Substitutions in a nanobody modelled against a Winogradskyella DUF2147 protein

The starting design is a nanobody (VHH) that sits across several strands and neighbouring loops of its target, a DUF2147 domain-containing protein from Winogradskyella. Every structure and every effect on binding described here is a computational prediction, not a measurement.

Target sequence, possibly one domain of the protein: MINNTIAFFILFTVFFNLPAQDILGQWKTIDDNTGDAKSIVEIYEEDGKIYGKIIAVTNPDVEFRTCNDCSGAHKDQPIVGLVFIEGLTKNGKVYDGGTILNPENGTTYRCRLKLEDDSDTLQVRGYLAFFYRTQYWKRVK

Starting design: DVQLQESGGGLVQAGGSLRLSCAASGSISSFIMIGWWRQAPGKEREFVARIIAGEPPILADSVKGRFTISIDSAENTLALQMNRLKPEDTAVYYCFAIGSGRYWGQGTQVTVSS

A model of the two together, with the target as the first chain:
């Protein structure tokens, strides 16, 4: 008798490409002037792209503020819950090709994210014209 | 679905104390932020106190020195100890948490009589 267990195991490991998920999760943003945590941001993947949403602020006076200087779909939207990092894709060791919005002044910058070697520090860089500014965010553990 | 349930509200005379508790259906230590907000009749909801993961507790100026916020991991509850209560503290007190989403409790009434 022929041993005919052709397992029609199509092992369909449906690999949707998990984006480089080392940056996914929650991050404390750091105030440049004080060194204190300013907000909590969730970095997440949707439809193959990377986004960031403000999910908490440390200053309760900002809790219900809106983005009054923003334009378009962001204008007058609550700061808590705002999707302010949009449309990044992985390019080698960095994530770029998208934008970051500063809700304090409504300015949109080209955005680059890079995970630092310690994996708990995220380099966040915004570009405008010839200038850029770098911040370092800390992972919420 | 995360559920938050407050308890410990009631009627108390000015100068008295109450302890509010917030029980969570999931692990309370998994929240990024958990805290208390309150709403007096005819007023907007007002911040009282919060704990953000990895940060010291934050309290509103109006309650500093009188209120203490803490997590009891063994009981899986958030607590608000309220001392030297004033009539101005009269409100519905809400537990609020951020984790996989944003969650509010149903609230507990605190009434401080003069």
């Amino acid at each position: 008798m022929i041993n005919n267990t052709i397992a029609f195991f199509i092992l369909f490991t449906v690999f949707f490409n998990l984006p480089a998920q080392d940056i996914l999760g929650q991050w404390k943003t750091i105030d440049d002037n004080t060194g204190d945590a300013k907000s909590i941001v969730e970095i997440y993947e949707e439809d193959g792209k990377i986004y960031g949403k403000i999910i908490a602020v440390t200053n309760p006076d900002v809790e219900f503020r809106t983005c009054n200087d923003c334009s378009g779909a962001h204008k007058d939207q609550p700061i808590v819950g705002l999707v302010f990092i949009e449309g990044l894709t992985k390019n080698g060791k960095v994530y770029d090709g998208g934008t970051i919005l500063n809700p304090e002044n409504g300015t949109t910058y080209r955005c680059r994210l890079k995970l630092e070697d310690d994996s708990d520090t995220l380099q966040v860089r915004g570009y405008l014209a010839f200038f850029y500014r770098t911040q370092y965010w800390k992972r919420v553990k | 679905d995360v559920q938050l349930q407050e308890s410990g509200g009631g009627l108390v005379q000015a100068g008295g104390s109450l302890r509010l508790s917030c029980a969570a259906s999931g692990s309370i230590s998994s929240f990024i932020m958990i805290g208390w907000w309150r709403q007096a009749p005819g007023k907007e909801r007002e911040f009282v106190a919060r704990i953000i993961a990895g940060e010291p507790p934050i309290l509103a100026d109006s309650v500093k020195g009188r209120f203490t916020i803490s997590i009891d991991s063994a009981e899986n509850t958030l607590a608000l100890q309220m001392n030297r209560l004033k009539p101005e503290d009269t409100a519905v007190y809400y537990c609020f948490a951020i984790g996989s989403g944003r969650y509010w409790g149903q609230g507990t009434q605190v009434t401080v009589s003069s």

Residues are numbered sequentially along each chain, not by an antibody scheme. On the target's strands, binder I32 (CDR1) rests against Q26, I40 and I55, and binder I98 (CDR3) against I55 and A56. In CDR2, I52 lies on target I40 and T58, E55 forms a salt bridge with target K28, and R50 hydrogen-bonds to the backbone of target V57. Target E63, in a loop, pairs with both R50 and R102 of the binder. From the framework, W37 covers target E63 and F64, and F47 meets target P60. Each step alters the incumbent, meaning the best design so far, and is judged against it.

Step 1. R102→W replaces the CDR3 arginine that forms a salt bridge with target E63 and leans on target V80. The complex bearing this substitution is likely looser than that of the incumbent, which is retained. The variant cannot be placed on the target with confidence. A rigid indole may fit poorly where a flexible side chain lay, and it also removes a positive charge beside E63.

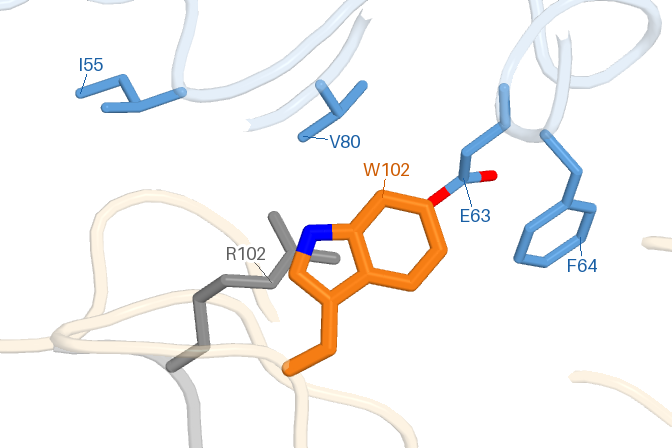
R102→W near target I55, E63, F64 and V80, with the old side chain in gray, the new one in orange and target residues in blue. Throughout, dashed lines are the polar contacts of just the one model drawn; a bond that most other predictions lack is treated as absent in the text.

Step 2. E55→Y alters the CDR2 glutamate that lies along target K28 and pairs with its charge. The substitution is expected to weaken the complex and is dropped. No reliable binding arrangement emerges. Tyrosine could lie against the lysine's hydrocarbon stem but cannot form the salt bridge, which suggests that an acid is useful here.

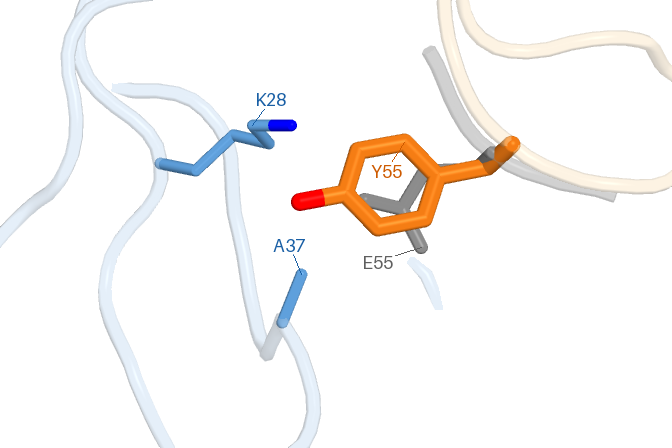
E55→Y, overlaid on the earlier design's pose, with target K28 and A37.

Step 3. A53→E changes a CDR2 residue that grazes target V140, and I98→K changes the CDR3 residue resting on target I55 and A56. Under this pair, the interface is predicted to become weaker, so the incumbent stands. The variant's position on the target is uncertain. Both substitutions bring a charge to nonpolar surface, which plausibly costs hydration without supplying a partner, but their effects cannot be separated.

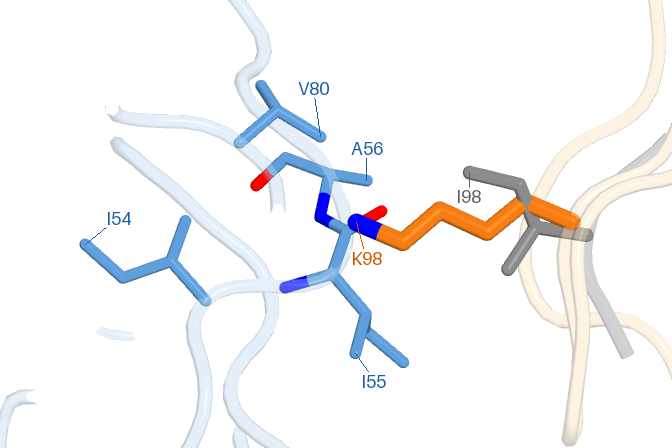
I98→K, overlaid on the earlier design's pose, with target I54, I55, A56 and V80.

Step 4. I98→V removes one carbon from the same side chain, which contacts target I55 and A56. The predicted verdict for binding is improvement, and the variant becomes the incumbent. V98 only brushes target I55, so added contact does not explain the gain. A smaller side chain that remains branched and nonpolar may let the surrounding loops settle more comfortably.

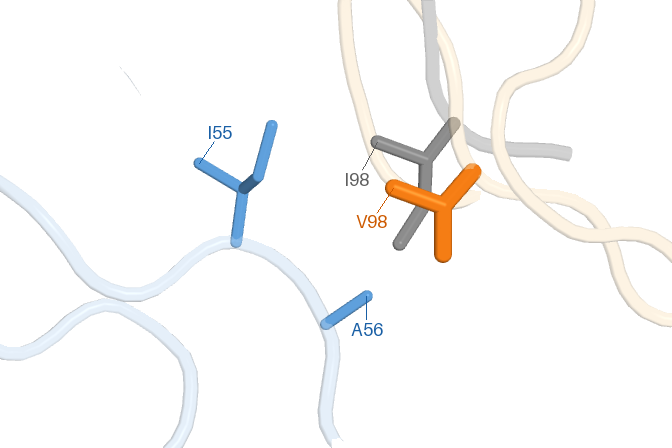
I98→V beside target I55 and A56.

Step 5. I52→Y and G54→T are introduced together in CDR2, where I52 now rests on target T58 and G54 lightly touches target K28. The resulting complex is likely far looser than the incumbent's, and neither substitution is kept. The model finds no dependable placement. The aromatic ring may crowd T58, or threonine may disfavor a backbone turn that glycine permits.

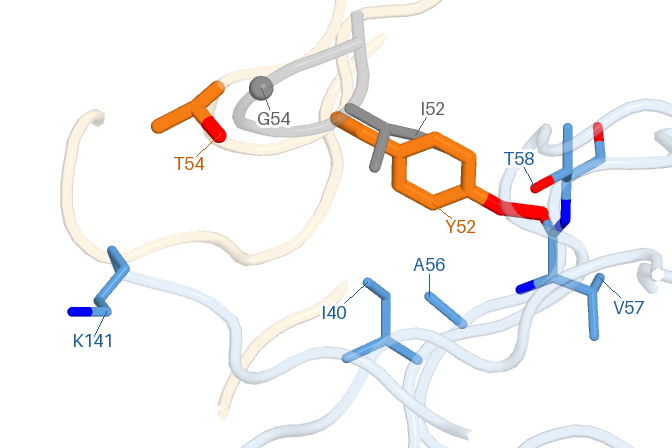
I52→Y and G54→T with target I40, A56, V57, T58 and K141.

Step 6. I32→V shortens the CDR1 side chain lying on target Q26 and I40, while M33→K replaces a neighbour in faint contact with target A56, V57 and E63. The pair is expected to weaken the complex greatly and is discarded. How the variant would sit is unresolved. Lysine is the more drastic change and could be partly buried without reaching E63, although this step does not isolate it.

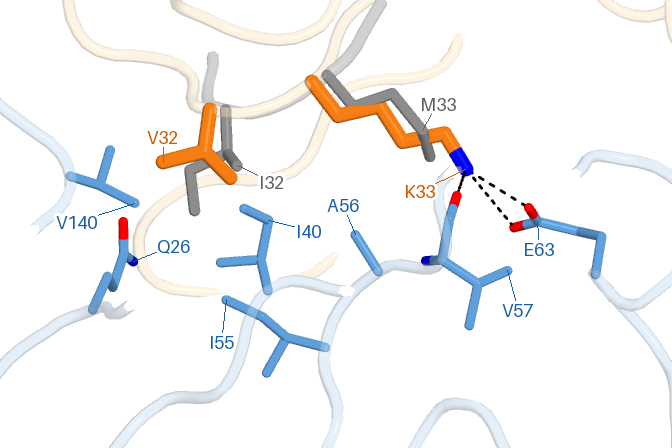
I32→V and M33→K with target Q26, I40, I55, A56, V57, E63 and V140.

Step 7. I58→D alters a binder CDR2 residue that just reaches target T58. Under this substitution, the interface is predicted to become much weaker, and the incumbent is unchanged. No trustworthy docked arrangement results. Despite the slight original contact, a short, charged side chain appears ill suited here, perhaps because the nearby target loop offers mostly uncharged surface around T58 and P60.

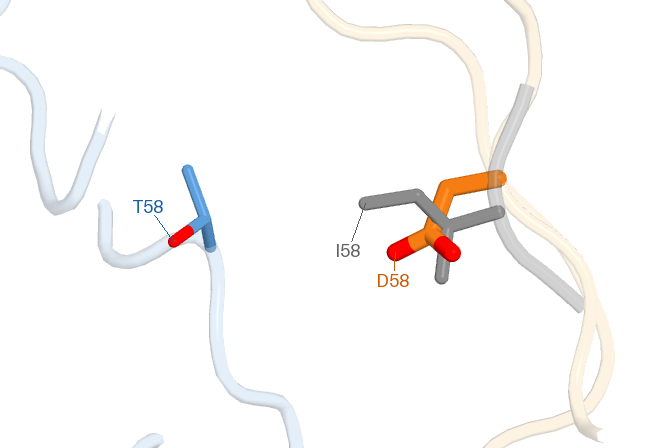
Binder I58→D beside target T58.

Step 8. I32→V is now combined with I58→L; the old side chains contact target Q26 and I40 and graze target T58, respectively. The computed verdict for binding is improvement, and both substitutions enter the incumbent. V32 keeps Q26 and I40 and adds target V140, L58 settles on target P60, and binder V98 gains firmer contact with target I55. Better nonpolar fit is the likely reason, though neither substitution can be credited alone. Since valine is accommodated at position 32, M33→K becomes the stronger suspect in step 6.

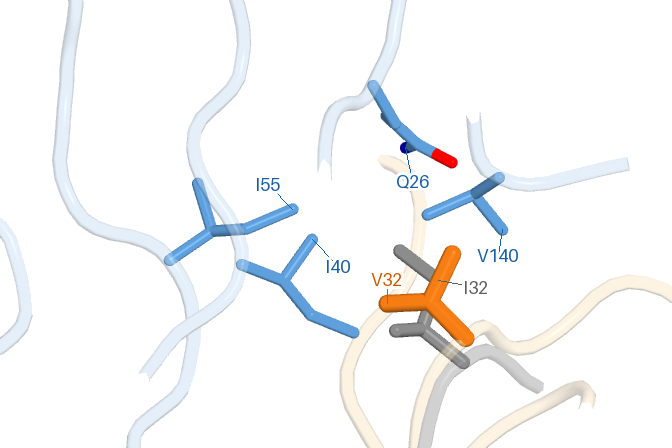
I32→V among target Q26, I40, I55 and V140.

Step 9. G99→R adds a long side chain to a CDR3 position that only skims target Q26 and I55. The complex bearing it is likely tighter than the incumbent's, and it is carried forward. R99 hydrogen-bonds to target Q26 through its backbone, and binder S100 gains a hydrogen bond to target E42. Binder R102 moves against target E63 while losing a hydrogen bond to the backbone of target I55. The benefit may therefore come from replacing a flexible glycine and repositioning CDR3, more than from the new charge.

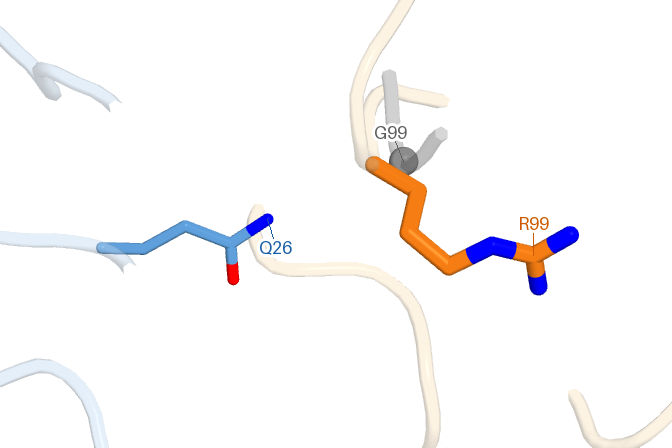
G99→R beside target Q26.

Step 10. R102→S truncates the arginine that lies against target E63 and forms a salt bridge with it. The substitution is expected to leave the strength of the complex essentially unchanged, and the incumbent keeps R102. S102 makes only marginal contact with target I55 and V80. The salt bridge thus appears dispensable in this background, so lost charge alone is a doubtful explanation for the tryptophan result.

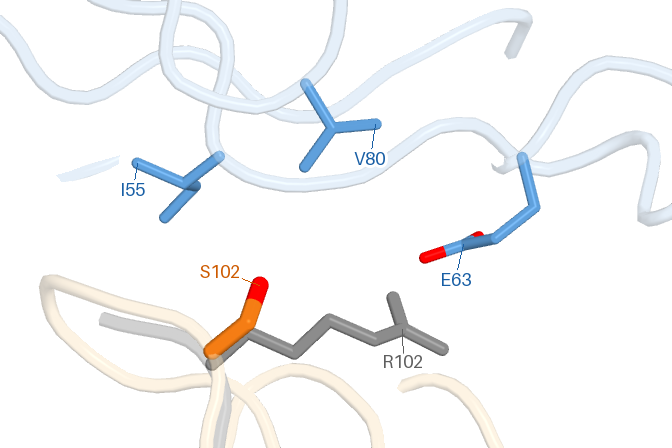
R102→S with target I55, E63 and V80.

Step 11. V98→I restores the original residue at a position where valine now contacts both target I55 and A56. Under this reversion, the interface is predicted to become weaker, and V98 stays. I98 touches the same target residues, but binder V32 loses its contact with target Q26. In agreement with step 4, the extra carbon seems to disturb the fit nearby without adding useful contact.

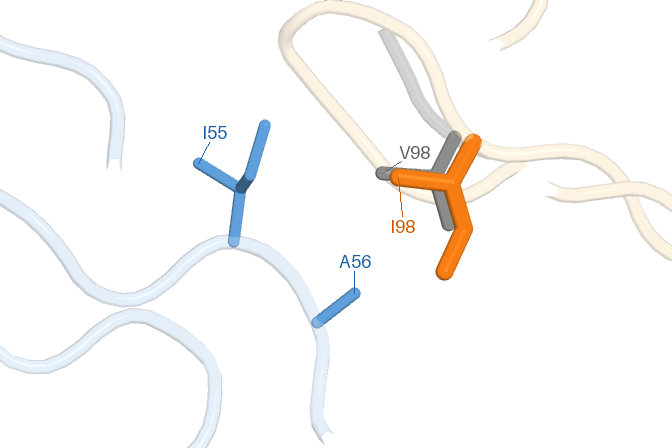
V98→I beside target I55 and A56.

Step 12. R102→K exchanges the basic side chain that rests on and pairs with target E63 for another. The predicted verdict for binding is no appreciable change, so the incumbent is retained. K102 preserves the salt bridge with less close contact along the side chain. Together with the serine result, this suggests that arginine's particular geometry contributes little.

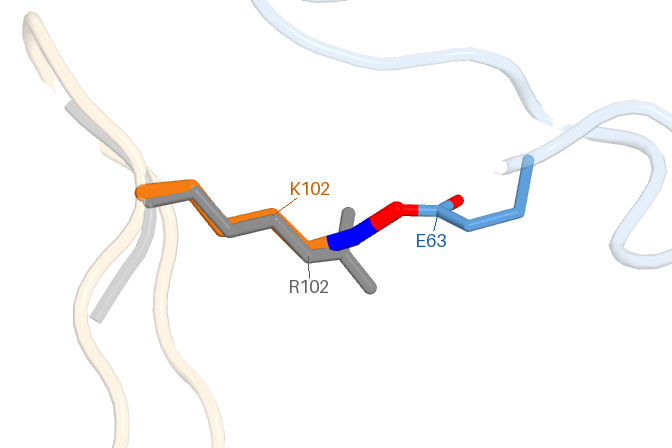
R102→K beside target E63.

Step 13. R102→N places a short, neutral amide at the same position, in place of the arginine paired with target E63. The complex is likely far looser than the incumbent's, and the substitution is rejected. N102 loses the salt bridge and only brushes target I55 and V80. Serine does the same with no evident penalty, so the contacts do not explain this result.

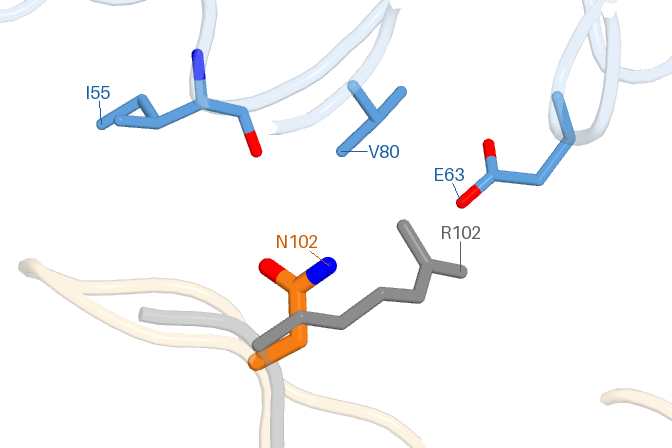
R102→N with target I55, E63 and V80.

Step 14. V32→G removes the CDR1 side chain seated on target Q26, I40 and V140, and A53→F enlarges a CDR2 residue whose backbone hydrogen-bonds to target K28. The pair is expected to weaken the complex severely and is not adopted. G32 retains only faint contact with its former partners, F53 keeps the backbone bond, and binder S100 loses its hydrogen bond to target E42. Emptying the space that valine filled is a plausible cause, but the bulk of phenylalanine may also contribute.

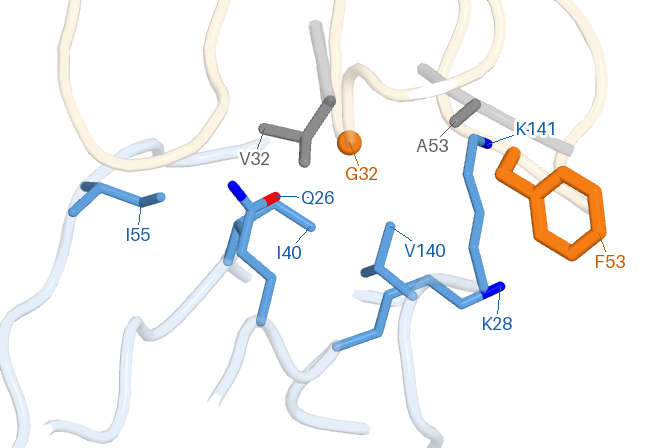
V32→G and A53→F with target Q26, K28, I40, I55, V140 and K141.

Step 15. G101→N changes a CDR3 glycine that has no persistent contact with the target. Under this substitution, the interface is predicted to become stronger, and the variant becomes the incumbent. N101 itself only grazes target K53. Elsewhere, framework W104 comes to rest on target F64, while binder V98 loses target A56. The effect is probably indirect, with an altered CDR3 conformation bringing the two aromatic residues together.

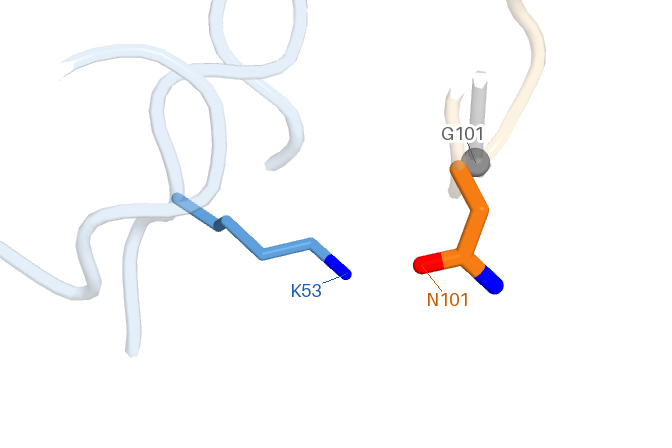
G101→N beside target K53.

Step 16. M33→I replaces the CDR1 methionine now resting on target A56, and N101→L replaces the CDR3 asparagine that skims target K53. The computed verdict for binding is impairment, and the incumbent stands. I33 keeps A56 and adds target I40, while L101 remains at the fringe of K53. The contacts do not account for the loss; branching at position 33 or an exposed hydrophobic group at position 101 could be responsible.

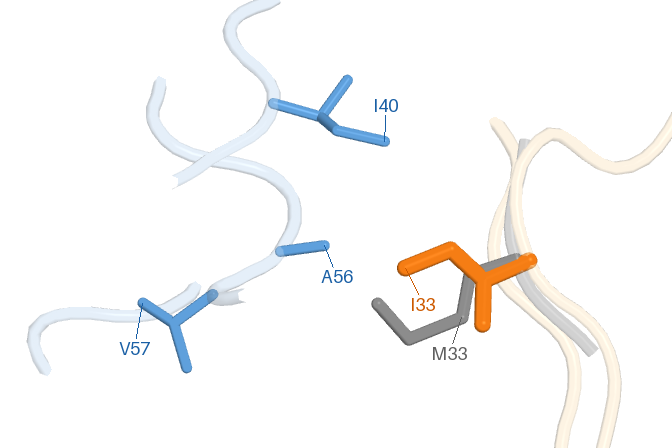
M33→I with target I40, A56 and V57.

Step 17. S100→G removes the CDR3 hydroxyl that hydrogen-bonds to target E42, at a residue whose backbone also bonds to target K53. The complex bearing this substitution is likely far looser than the incumbent's, and S100 is kept. G100 makes backbone hydrogen bonds to target Q26 and K53, and binder V98 regains target A56, but the link to E42 is gone. These gains apparently cannot offset the missing hydroxyl and the added flexibility of the loop.

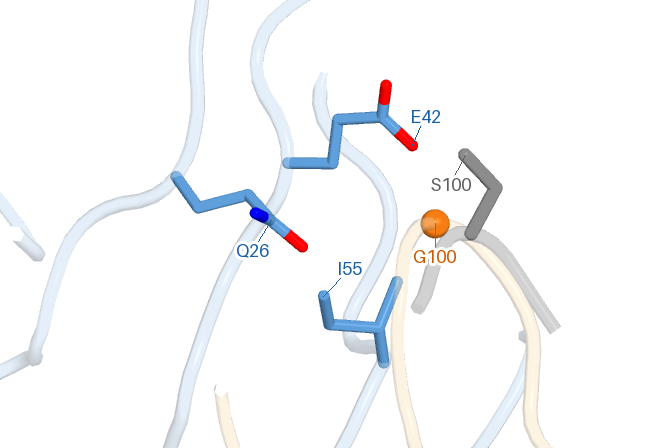
S100→G with target Q26, E42 and I55.

The best design overall is that of step 15, carrying I32→V, I58→L, I98→V, G99→R and G101→N. It is predicted to bind far better than the starting design, and its interface is modelled with confidence.

Final design: DVQLQESGGGLVQAGGSLRLSCAASGSISSFVMIGWWRQAPGKEREFVARIIAGEPPLLADSVKGRFTISIDSAENTLALQMNRLKPEDTAVYYCFAVRSNRYWGQGTQVTVSS

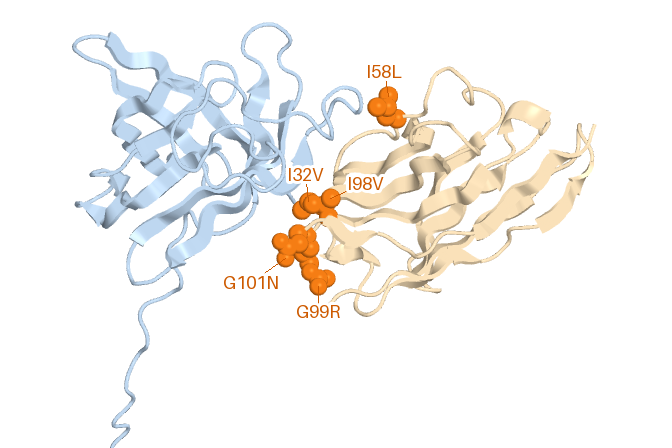
The final complex, with the target in pale blue, the binder in pale orange and side chains that differ from the start as orange spheres.

For this target, the predictions favor compact nonpolar side chains against the strands: valine at binder position 32 over target Q26, I40 and V140, and valine in preference to isoleucine at position 98 over target I55. Binder M33 and I52 continue this surface onto target A56 and T58. The target loop containing P60, E63 and F64 is covered by binder L58 and the framework aromatics W37, F47 and W104, although the aromatics were not varied.

The favored polar contacts are an acid at binder position 55 for target K28 and a serine hydroxyl at position 100 for target E42, accompanied by backbone hydrogen bonds involving target K28, K53 and T58. Arginine at position 99 and asparagine at position 101 are preferred to glycine, probably for their effect on the shape of CDR3. Position 102, facing target E63, accepts arginine, lysine or serine about equally.

The predictions disfavor tryptophan or asparagine at binder position 102, tyrosine at 55, aspartate at 58 and glycine at 100. On the weaker evidence of paired substitutions, they also argue against charges at positions 33, 53 and 98, added bulk at positions 52 to 54, and removal of the side chain at position 32.